The target was an ArsR family transcriptional regulator from Thermodesulfobacteriota.

Target sequence: MDNDHLQRAAFLAKSLSDGNRLRILLLISASKKSVSAIVEALDLSQPLVSHHLKELKRSLLVKVEREGPFIYYELADTRILDVLRTLGEVATDLLSTRRTF

Starting binder sequence: SDEEYESLFTPEQRRRTREAQEGLEEASRRAAAMPEEEAAELRAALDEAGDAEEALERYYDENDELSREENSELWDELFRKARRAAEVLERLQ

Predicted complex (target, then binder):
């Protein structure tokens, strides 16, 4: 793995460092969702959801499509789900070895 | 911060947003069920609501710090467009 790959990985990882952004990625994994559907499902305000969608769009993790009066978001690449699963497994394993902190 | 963004939206604005979305969904379903010529005005009203939605998303996309006043103005515009679509739908029934 060369330095360019590490920089690209760091770019992507920065967007994944927020719990609400992870919730959004999982939510839209099965199908594209309108902003209002994301707001309803996560019980967050629309400005907050839109802020996180902006960050995900800037990181190229989601793409946007308009249909009539609605704007939809979907995963740009579904392989991100495998990344999140593995990250969660590693985190779970590492935390299970803690005694006190 | 998430708290900053949460503070931009009052409980009333959340309620109005839900109502507007429900109205736009109904208008969209009805437009899809109409002959194309009969749905033209309704589709135009729905497109205007979509333009208001895009303006909101563009505002969030282009601004890291948001103004309560500008945020409220853009939402009021979306609410007006949603109301316009509902009014058009009523006339077609």
């Amino acid at each position: 793995m060369d330095n360019d790959h590490l920089q690209r990985a760091a770019f992507l990882a920065k967007s994944l460092s927020d719990g609400n952004r992870l919730r959004i990625l999982l939510l839209i994994s099965a199908s594209k969702k309108s902003v209002s559907a994301i707001v309803e499902a996560l019980d967050l305000s629309q400005p907050l959801v839109s802020h996180h969608l902006k960050e995900l769009k800037r990181s190229l993790l989601v793409k946007v499509e308009r249909e009539g009066p609605f704007i939809y978001y979907e995963l740009a690449d579904t392989r991100i789900l495998d990344v999140l699963r593995t990250l969660g497994e590693v985190a779970t394993d590492l935390l299970s070895t803690r005694r006190t902190f | 911060s998430d708290e900053e963004y949460e503070s931009l939206f009052t409980p009333e604005q959340r309620r109005r947003t839900r109502e507007a979305q429900e109205g736009l969904e109904e208008a969209s379903r009805r437009a899809a069920a109409m002959p194309e010529e009969e749905a033209a005005e309704l589709r135009a009203a729905l497109d205007e609501a979509g333009d208001a939605e895009e303006a909101l998303e563009r505002y969030y996309d282009e601004n890291d710090e948001l103004s309560r006043e500008e945020n409220s103005e853009l939402w009021d515009e979306l609410f007006r467009k949603a109301r316009r679509a509902a009014e058009v739908l009523e006339r077609l029934q």

All structures and all effects on binding reported here came from computation, with no experiment behind them.

Round 1 changed binder aspartate 61 to tryptophan. The aspartate, in helix 3, formed a salt bridge with target Lys57 and a backbone hydrogen bond with Arg58. After the edit, the binder was predicted to hold the target more loosely than the starting design did. Trp61 lay against target Lys54, Lys57 and Arg58, but in this background the packing apparently did not repay the lost polar bonds.

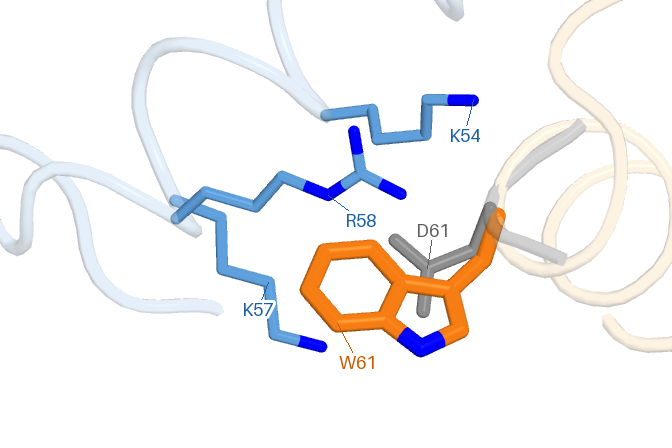
Aspartate 61 to tryptophan beside target Lys54, Lys57 and Arg58, with the old side chain gray, the new one orange and target residues blue. Dashes in these pictures mark polar contacts in a single prediction; the description keeps to bonds found in a majority of the models.

Round 2 changed binder threonine 17 to tryptophan, in helix 2, where the threonine only grazed target Gln46. Introducing it raised predicted binding, and the edit was kept. Trp17 both packed against Gln46 and hydrogen-bonded to it, probably because the large indole spanned a gap that threonine could not.

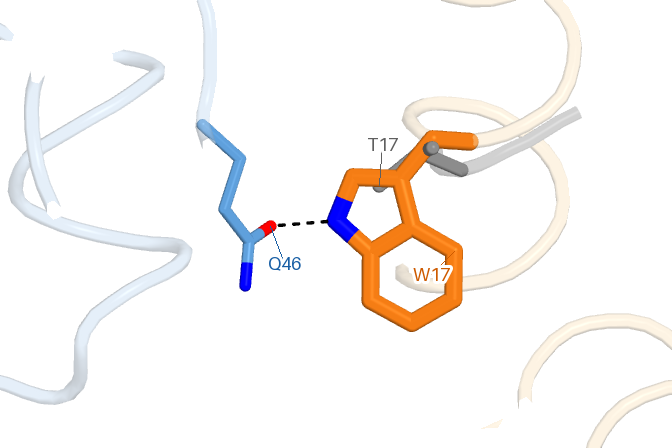
Threonine 17 to tryptophan, with target Gln46.

Round 3 combined binder tyrosine 5 to arginine with leucine 46 to valine. The tyrosine, in helix 1, rested on target Pro47, Leu48 and His51 and hydrogen-bonded to His51; the leucine, in helix 3, touched target Pro69. This variant underperformed the best design so far in modelled binding. Both new residues retained the packing partners, but Arg5 traded the His51 bond for a backbone bond with target Ser45, and binder Asp2 and Glu6 lost hydrogen bonds. Neither edit could be blamed individually.

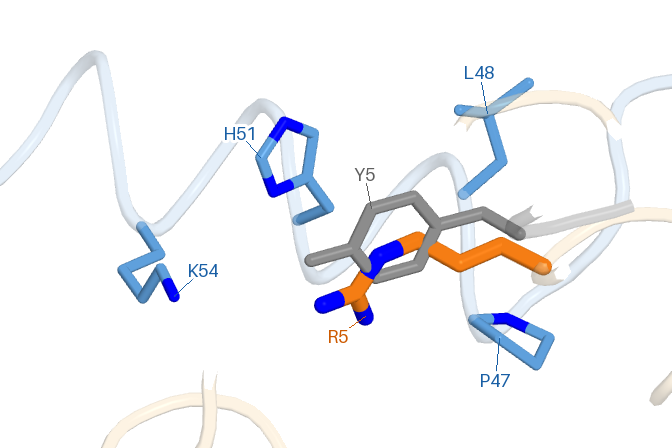
Tyrosine 5 to arginine, with target Pro47, Leu48, His51 and Lys54.

Round 4 paired binder glutamate 25 to alanine with aspartate 51 to arginine. The glutamate, in helix 2, leaned on target Phe70, and the aspartate, in helix 3, formed a salt bridge with target Arg66. Computed binding was far weaker than that of the best design so far. The binder could not be placed reliably. Repulsion between the two arginines was a plausible cause, although lost packing on Phe70 may have contributed.

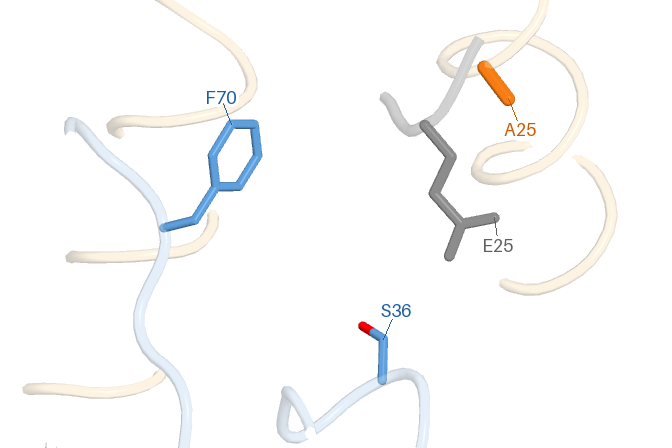
Glutamate 25 to alanine, with target Ser36 and Phe70.

Round 5 made the binder edits aspartate 2 to asparagine and tyrosine 60 to histidine. The aspartate hydrogen-bonded to target Asn20 and His52, touched Leu48 and sat near the like-charged Asp18; the tyrosine, in helix 3, covered target Pro47 and Ser50. Together the edits were predicted to hinder binding severely. No dependable model of the complex emerged, so the effects of removing a charge and shrinking an aromatic ring could not be separated.

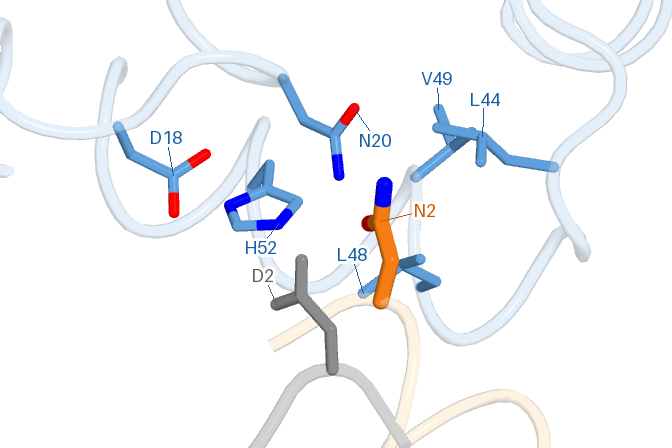
Aspartate 2 to asparagine, laid onto the earlier design's pose, with target Asp18, Asn20, Leu44, Leu48, Val49 and His52.

Round 6 changed binder aspartate 2 to glutamate, at the helix 1 position bonded to target Asn20 and His52. The binder was then expected to hold on about as tightly as the best design so far, and the edit was not adopted. Glu2 lost the His52 bond but still reached Asn20 and Leu48 and remained near Asp18. Retaining the carboxylate seemingly preserved most of the site's chemistry.

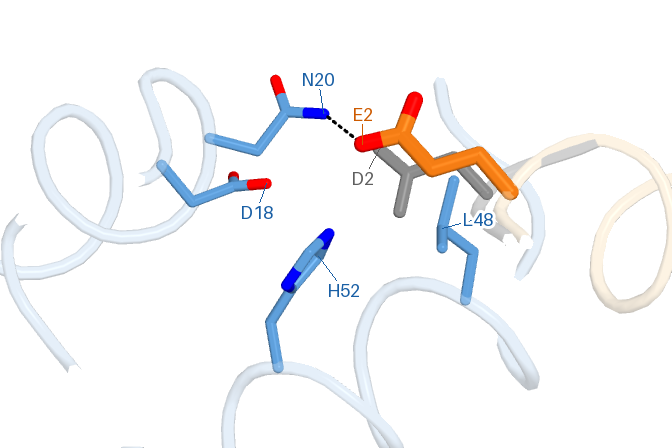
Aspartate 2 to glutamate, with target Asp18, Asn20, Leu48 and His52.

Round 7 changed binder phenylalanine 9 to glutamate, in the loop after helix 1, where the ring lay on target Pro47. This raised predicted binding greatly and was carried forward. Glu9 packed on target Ser45 and Pro47 and hydrogen-bonded to the backbone of Gln46. Exposed backbone amides near the start of a helix suit a carboxylate, which may explain the gain. Binder Arg18 also formed a salt bridge with target Glu40.

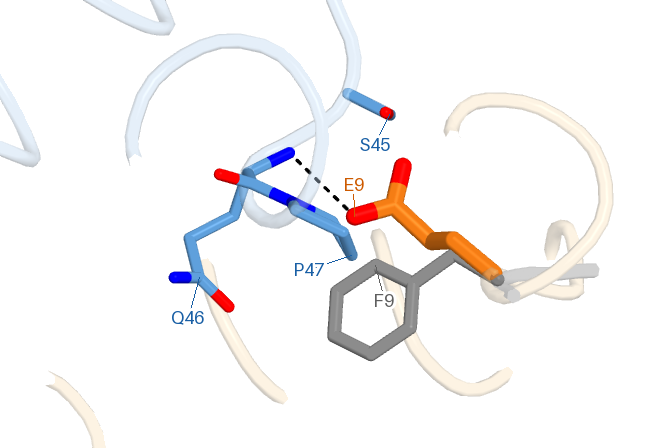
Phenylalanine 9 to glutamate, with target Ser45, Gln46 and Pro47.

Round 8 changed binder glutamate 6 to aspartate. The glutamate, in helix 1, hydrogen-bonded to the side chain and backbone of target Ser45 and packed on Ser45 and Leu48. The variant fell short of the best design so far in predicted binding. Asp6 retained only the bond to the serine side chain, suggesting that the shorter acid lacked the reach for the rest.

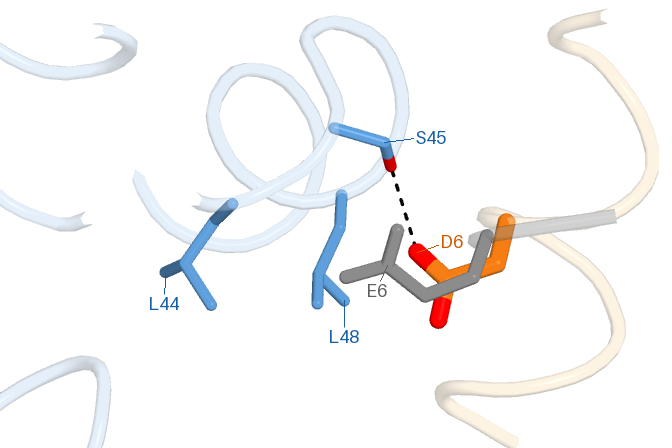
Glutamate 6 to aspartate, with target Leu44, Ser45 and Leu48.

Round 9 changed binder glutamate 9 to histidine, at the loop position touching target Ser45, Pro47 and the Gln46 backbone. Modelled binding was much weaker than that of the best design so far. His9 touched only Pro47, as phenylalanine had, supporting the inference that a flexible acid suited this spot better than a ring.

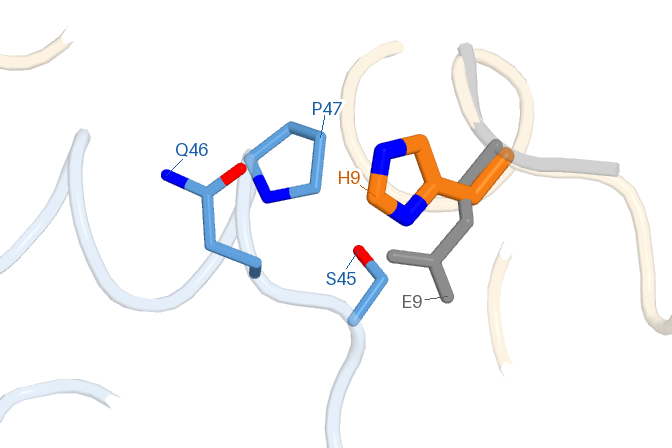
Glutamate 9 to histidine, with target Ser45, Gln46 and Pro47.

Round 10 joined binder glutamate 6 to histidine with leucine 8 to tryptophan, both in helix 1. The glutamate engaged target Ser45 and Leu48, and the leucine touched target Pro47. The pair was computed to hinder binding. His6 rested on Ser45 without hydrogen bonds, while Trp8 found no partner beyond Pro47. Weaker engagement of Ser45 would agree with round 8, but the tryptophan was not tested alone.

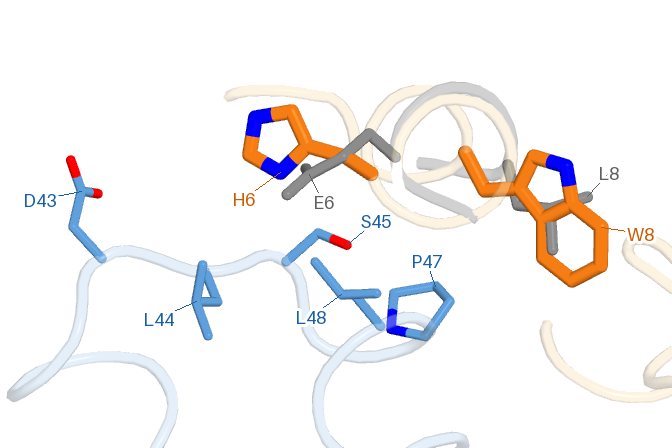
Glutamate 6 to histidine and leucine 8 to tryptophan, with target Asp43, Leu44, Ser45, Pro47 and Leu48.

Round 11 changed binder tryptophan 17 to arginine, replacing a ring that lay against target Gln46. Afterwards the binder was predicted to grip more loosely than the best design so far. Arg17 touched target Val39 and Gln46 and made a salt bridge with Glu40. The added contacts did not explain the decline; a broad, rigid ring perhaps filled the site better than a flexible, charged chain.

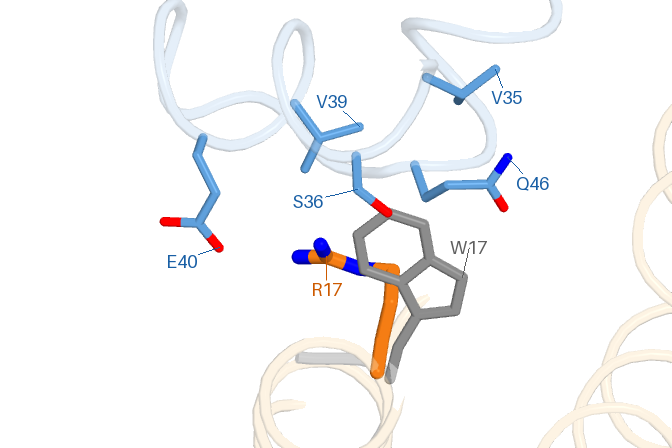
Tryptophan 17 to arginine, with target Val35, Ser36, Val39, Glu40 and Gln46.

Round 12 combined binder leucine 24 to arginine with glutamate 54 to methionine. The leucine, in helix 2, sat on target Phe70; the glutamate, in helix 3, packed on target Arg66 and Ile71 and paired with the arginine's charge. Introducing both lowered expected binding. Arg24 stayed on Phe70 and bonded to the backbone of target Pro69, whereas Met54 touched only Ile71. The missing salt bridge may have mattered, but binder Glu57 also lost hydrogen bonds, and neither edit was isolated.

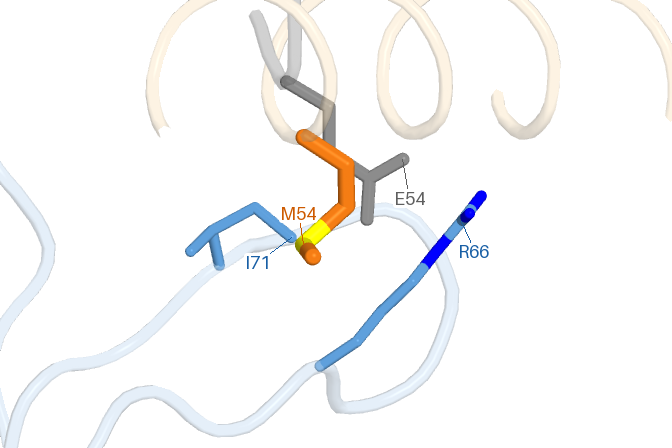
Glutamate 54 to methionine, with target Arg66 and Ile71.

Round 13 changed binder glutamate 53 to alanine, in helix 3, where the glutamate touched target Ile71. This binder underperformed the best design so far in computed binding. Ala53 still touched Ile71, so its own contacts offered no explanation. Binder Glu54 lost its hold on Ile71 and Glu57 its bond to target Ser50, hinting that the longer side chain had supported its neighbors.

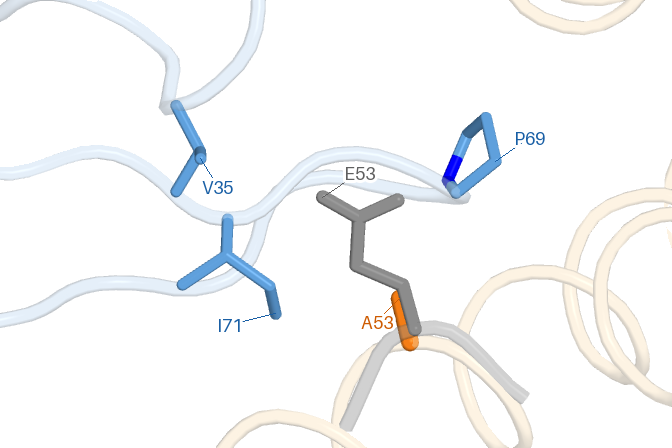
Glutamate 53 to alanine, with target Val35, Pro69 and Ile71.

Round 14 changed binder aspartate 2 to tyrosine. The aspartate was bonded to target Asn20, touched Leu48 and lay close to Asp18. Predicted binding was weaker than that of the best design so far. Tyr2 hydrogen-bonded to Asp18 and packed on target Leu48 and His52 but lost Asn20. The Asn20 bond, which glutamate had preserved, possibly mattered more than relieving the charge repulsion.

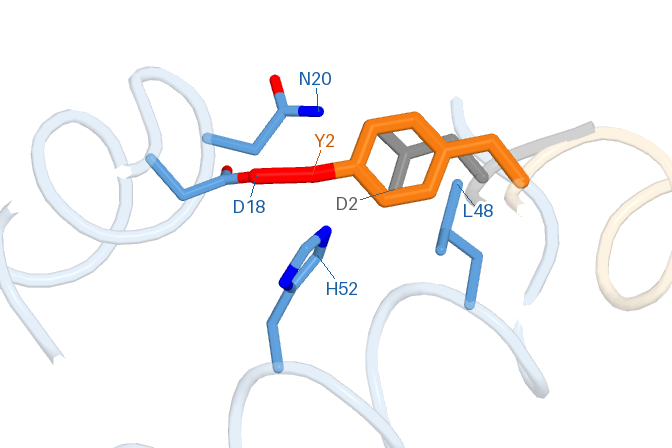
Aspartate 2 to tyrosine, with target Asp18, Asn20, Leu48 and His52.

Round 15 paired binder glutamate 53 to glutamine with aspartate 61 to tryptophan. The glutamate touched target Ile71, and the aspartate bonded to target Lys57 and Arg58. The edits were predicted to help binding, and both were kept. Gln53 hydrogen-bonded to the backbone of target Pro69. Trp61 packed on target Lys54, Lys57 and Val64, retained the backbone bond with Arg58 and hydrogen-bonded to Tyr73. It had not reached Val64 or Tyr73 in round 1, so its value probably depended on context. Because positions 9 and 17 had also changed since then, the glutamine could not be given sole credit.

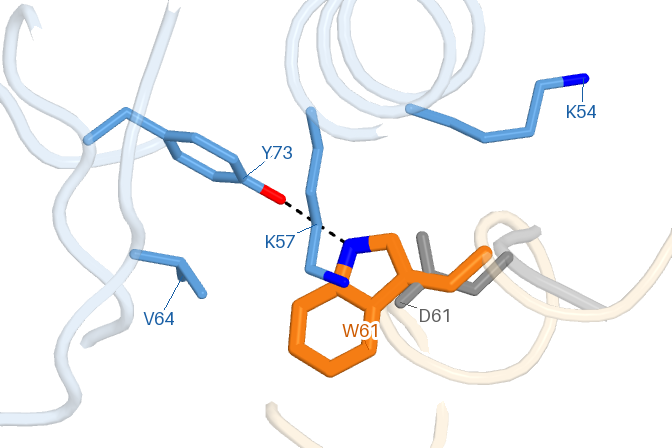
Aspartate 61 to tryptophan, with target Lys54, Lys57, Val64 and Tyr73.

Round 16 changed binder aspartate 51 to glycine, at the position that formed a salt bridge with target Arg66. After this edit the modelled binder held on far more loosely than the best design so far. Gly51 made no lasting contact, and binder Asp47 lost its backbone bond with Arg66. Consistent with round 4, the acid appeared to anchor this region, though glycine may also have loosened helix 3.

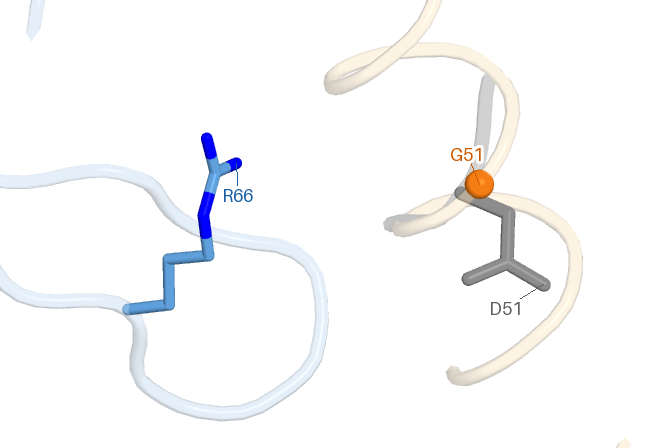
Aspartate 51 to glycine, with target Arg66.

Round 17 changed binder tyrosine 5 to valine. The tyrosine covered target Pro47, Leu48 and His51 and hydrogen-bonded to the histidine. Introducing valine left predicted binding essentially intact, and the tyrosine was retained. Val5 touched the same residues without the hydrogen bond, suggesting that nonpolar packing was sufficient here.

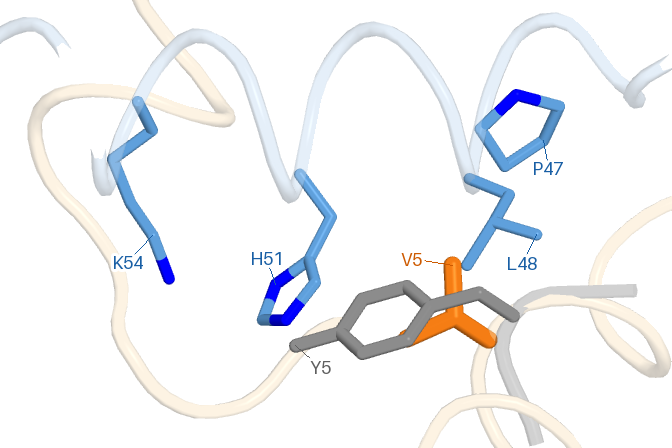
Tyrosine 5 to valine, with target Pro47, Leu48, His51 and Lys54.

Round 18 changed binder tryptophan 17 to asparagine. By then the ring lay across target Val35, Ser36, Val39 and Gln46. The variant fell far below the best design so far in predicted binding. Asn17 had no persistent contact with the target and, like the original threonine, was probably too short to fill the site.

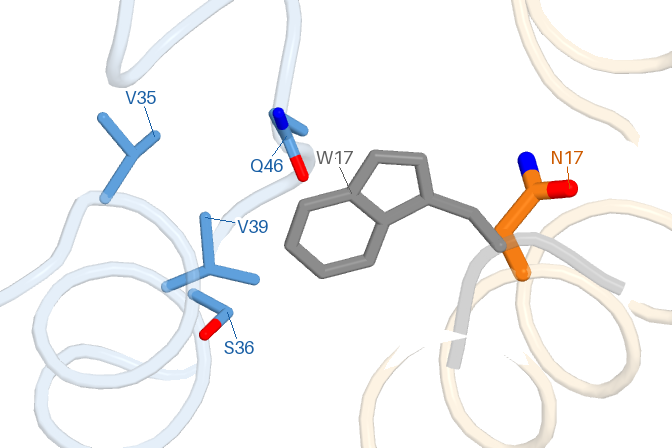
Tryptophan 17 to asparagine, with target Val35, Ser36, Val39 and Gln46.

The best design overall came from round 15 and carried phenylalanine 9 to glutamate, threonine 17 to tryptophan, glutamate 53 to glutamine and aspartate 61 to tryptophan. Its interface was modelled with confidence, and its predicted binding far exceeded that of the starting design.

Final binder sequence: SDEEYESLETPEQRRRWREAQEGLEEASRRAAAMPEEEAAELRAALDEAGDAQEALERYYWENDELSREENSELWDELFRKARRAAEVLERLQ

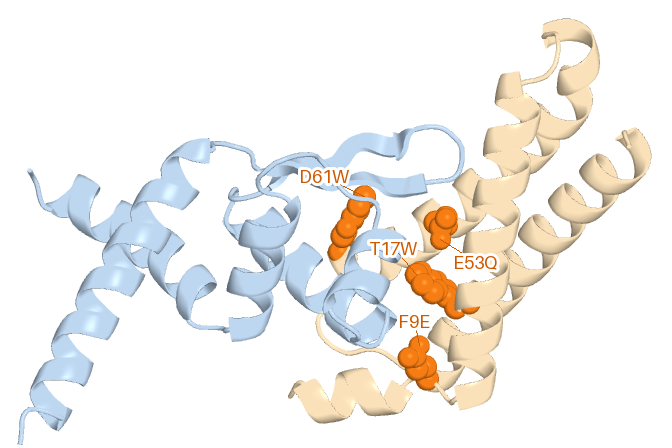
The final complex, with the target pale blue, the binder pale orange and side chains that differ from the start as orange spheres.

Overall, the predictions favored tryptophan at binder position 17 against target Val35, Ser36, Val39 and Gln46, glutamate at 9 beside target Ser45, and aspartate at 51 opposite target Arg66. The preference at 9 was clearer than its cause, since the Gln46 backbone bond was absent from the final model. Glutamate at 6 suited target Ser45, either acid served at 2 near target Asn20, and tyrosine or valine served at 5. Gln53 and Trp61 were favored as a pair in the later background. Binder Glu54, Glu57, Tyr60 and Asp64 also supported the modelled interface, though none was tested alone. The predictions argued against short or positively charged residues at 17, rings at 9, tyrosine at 2, shortening the side chains at 6 or 53, and removing the acid at 51.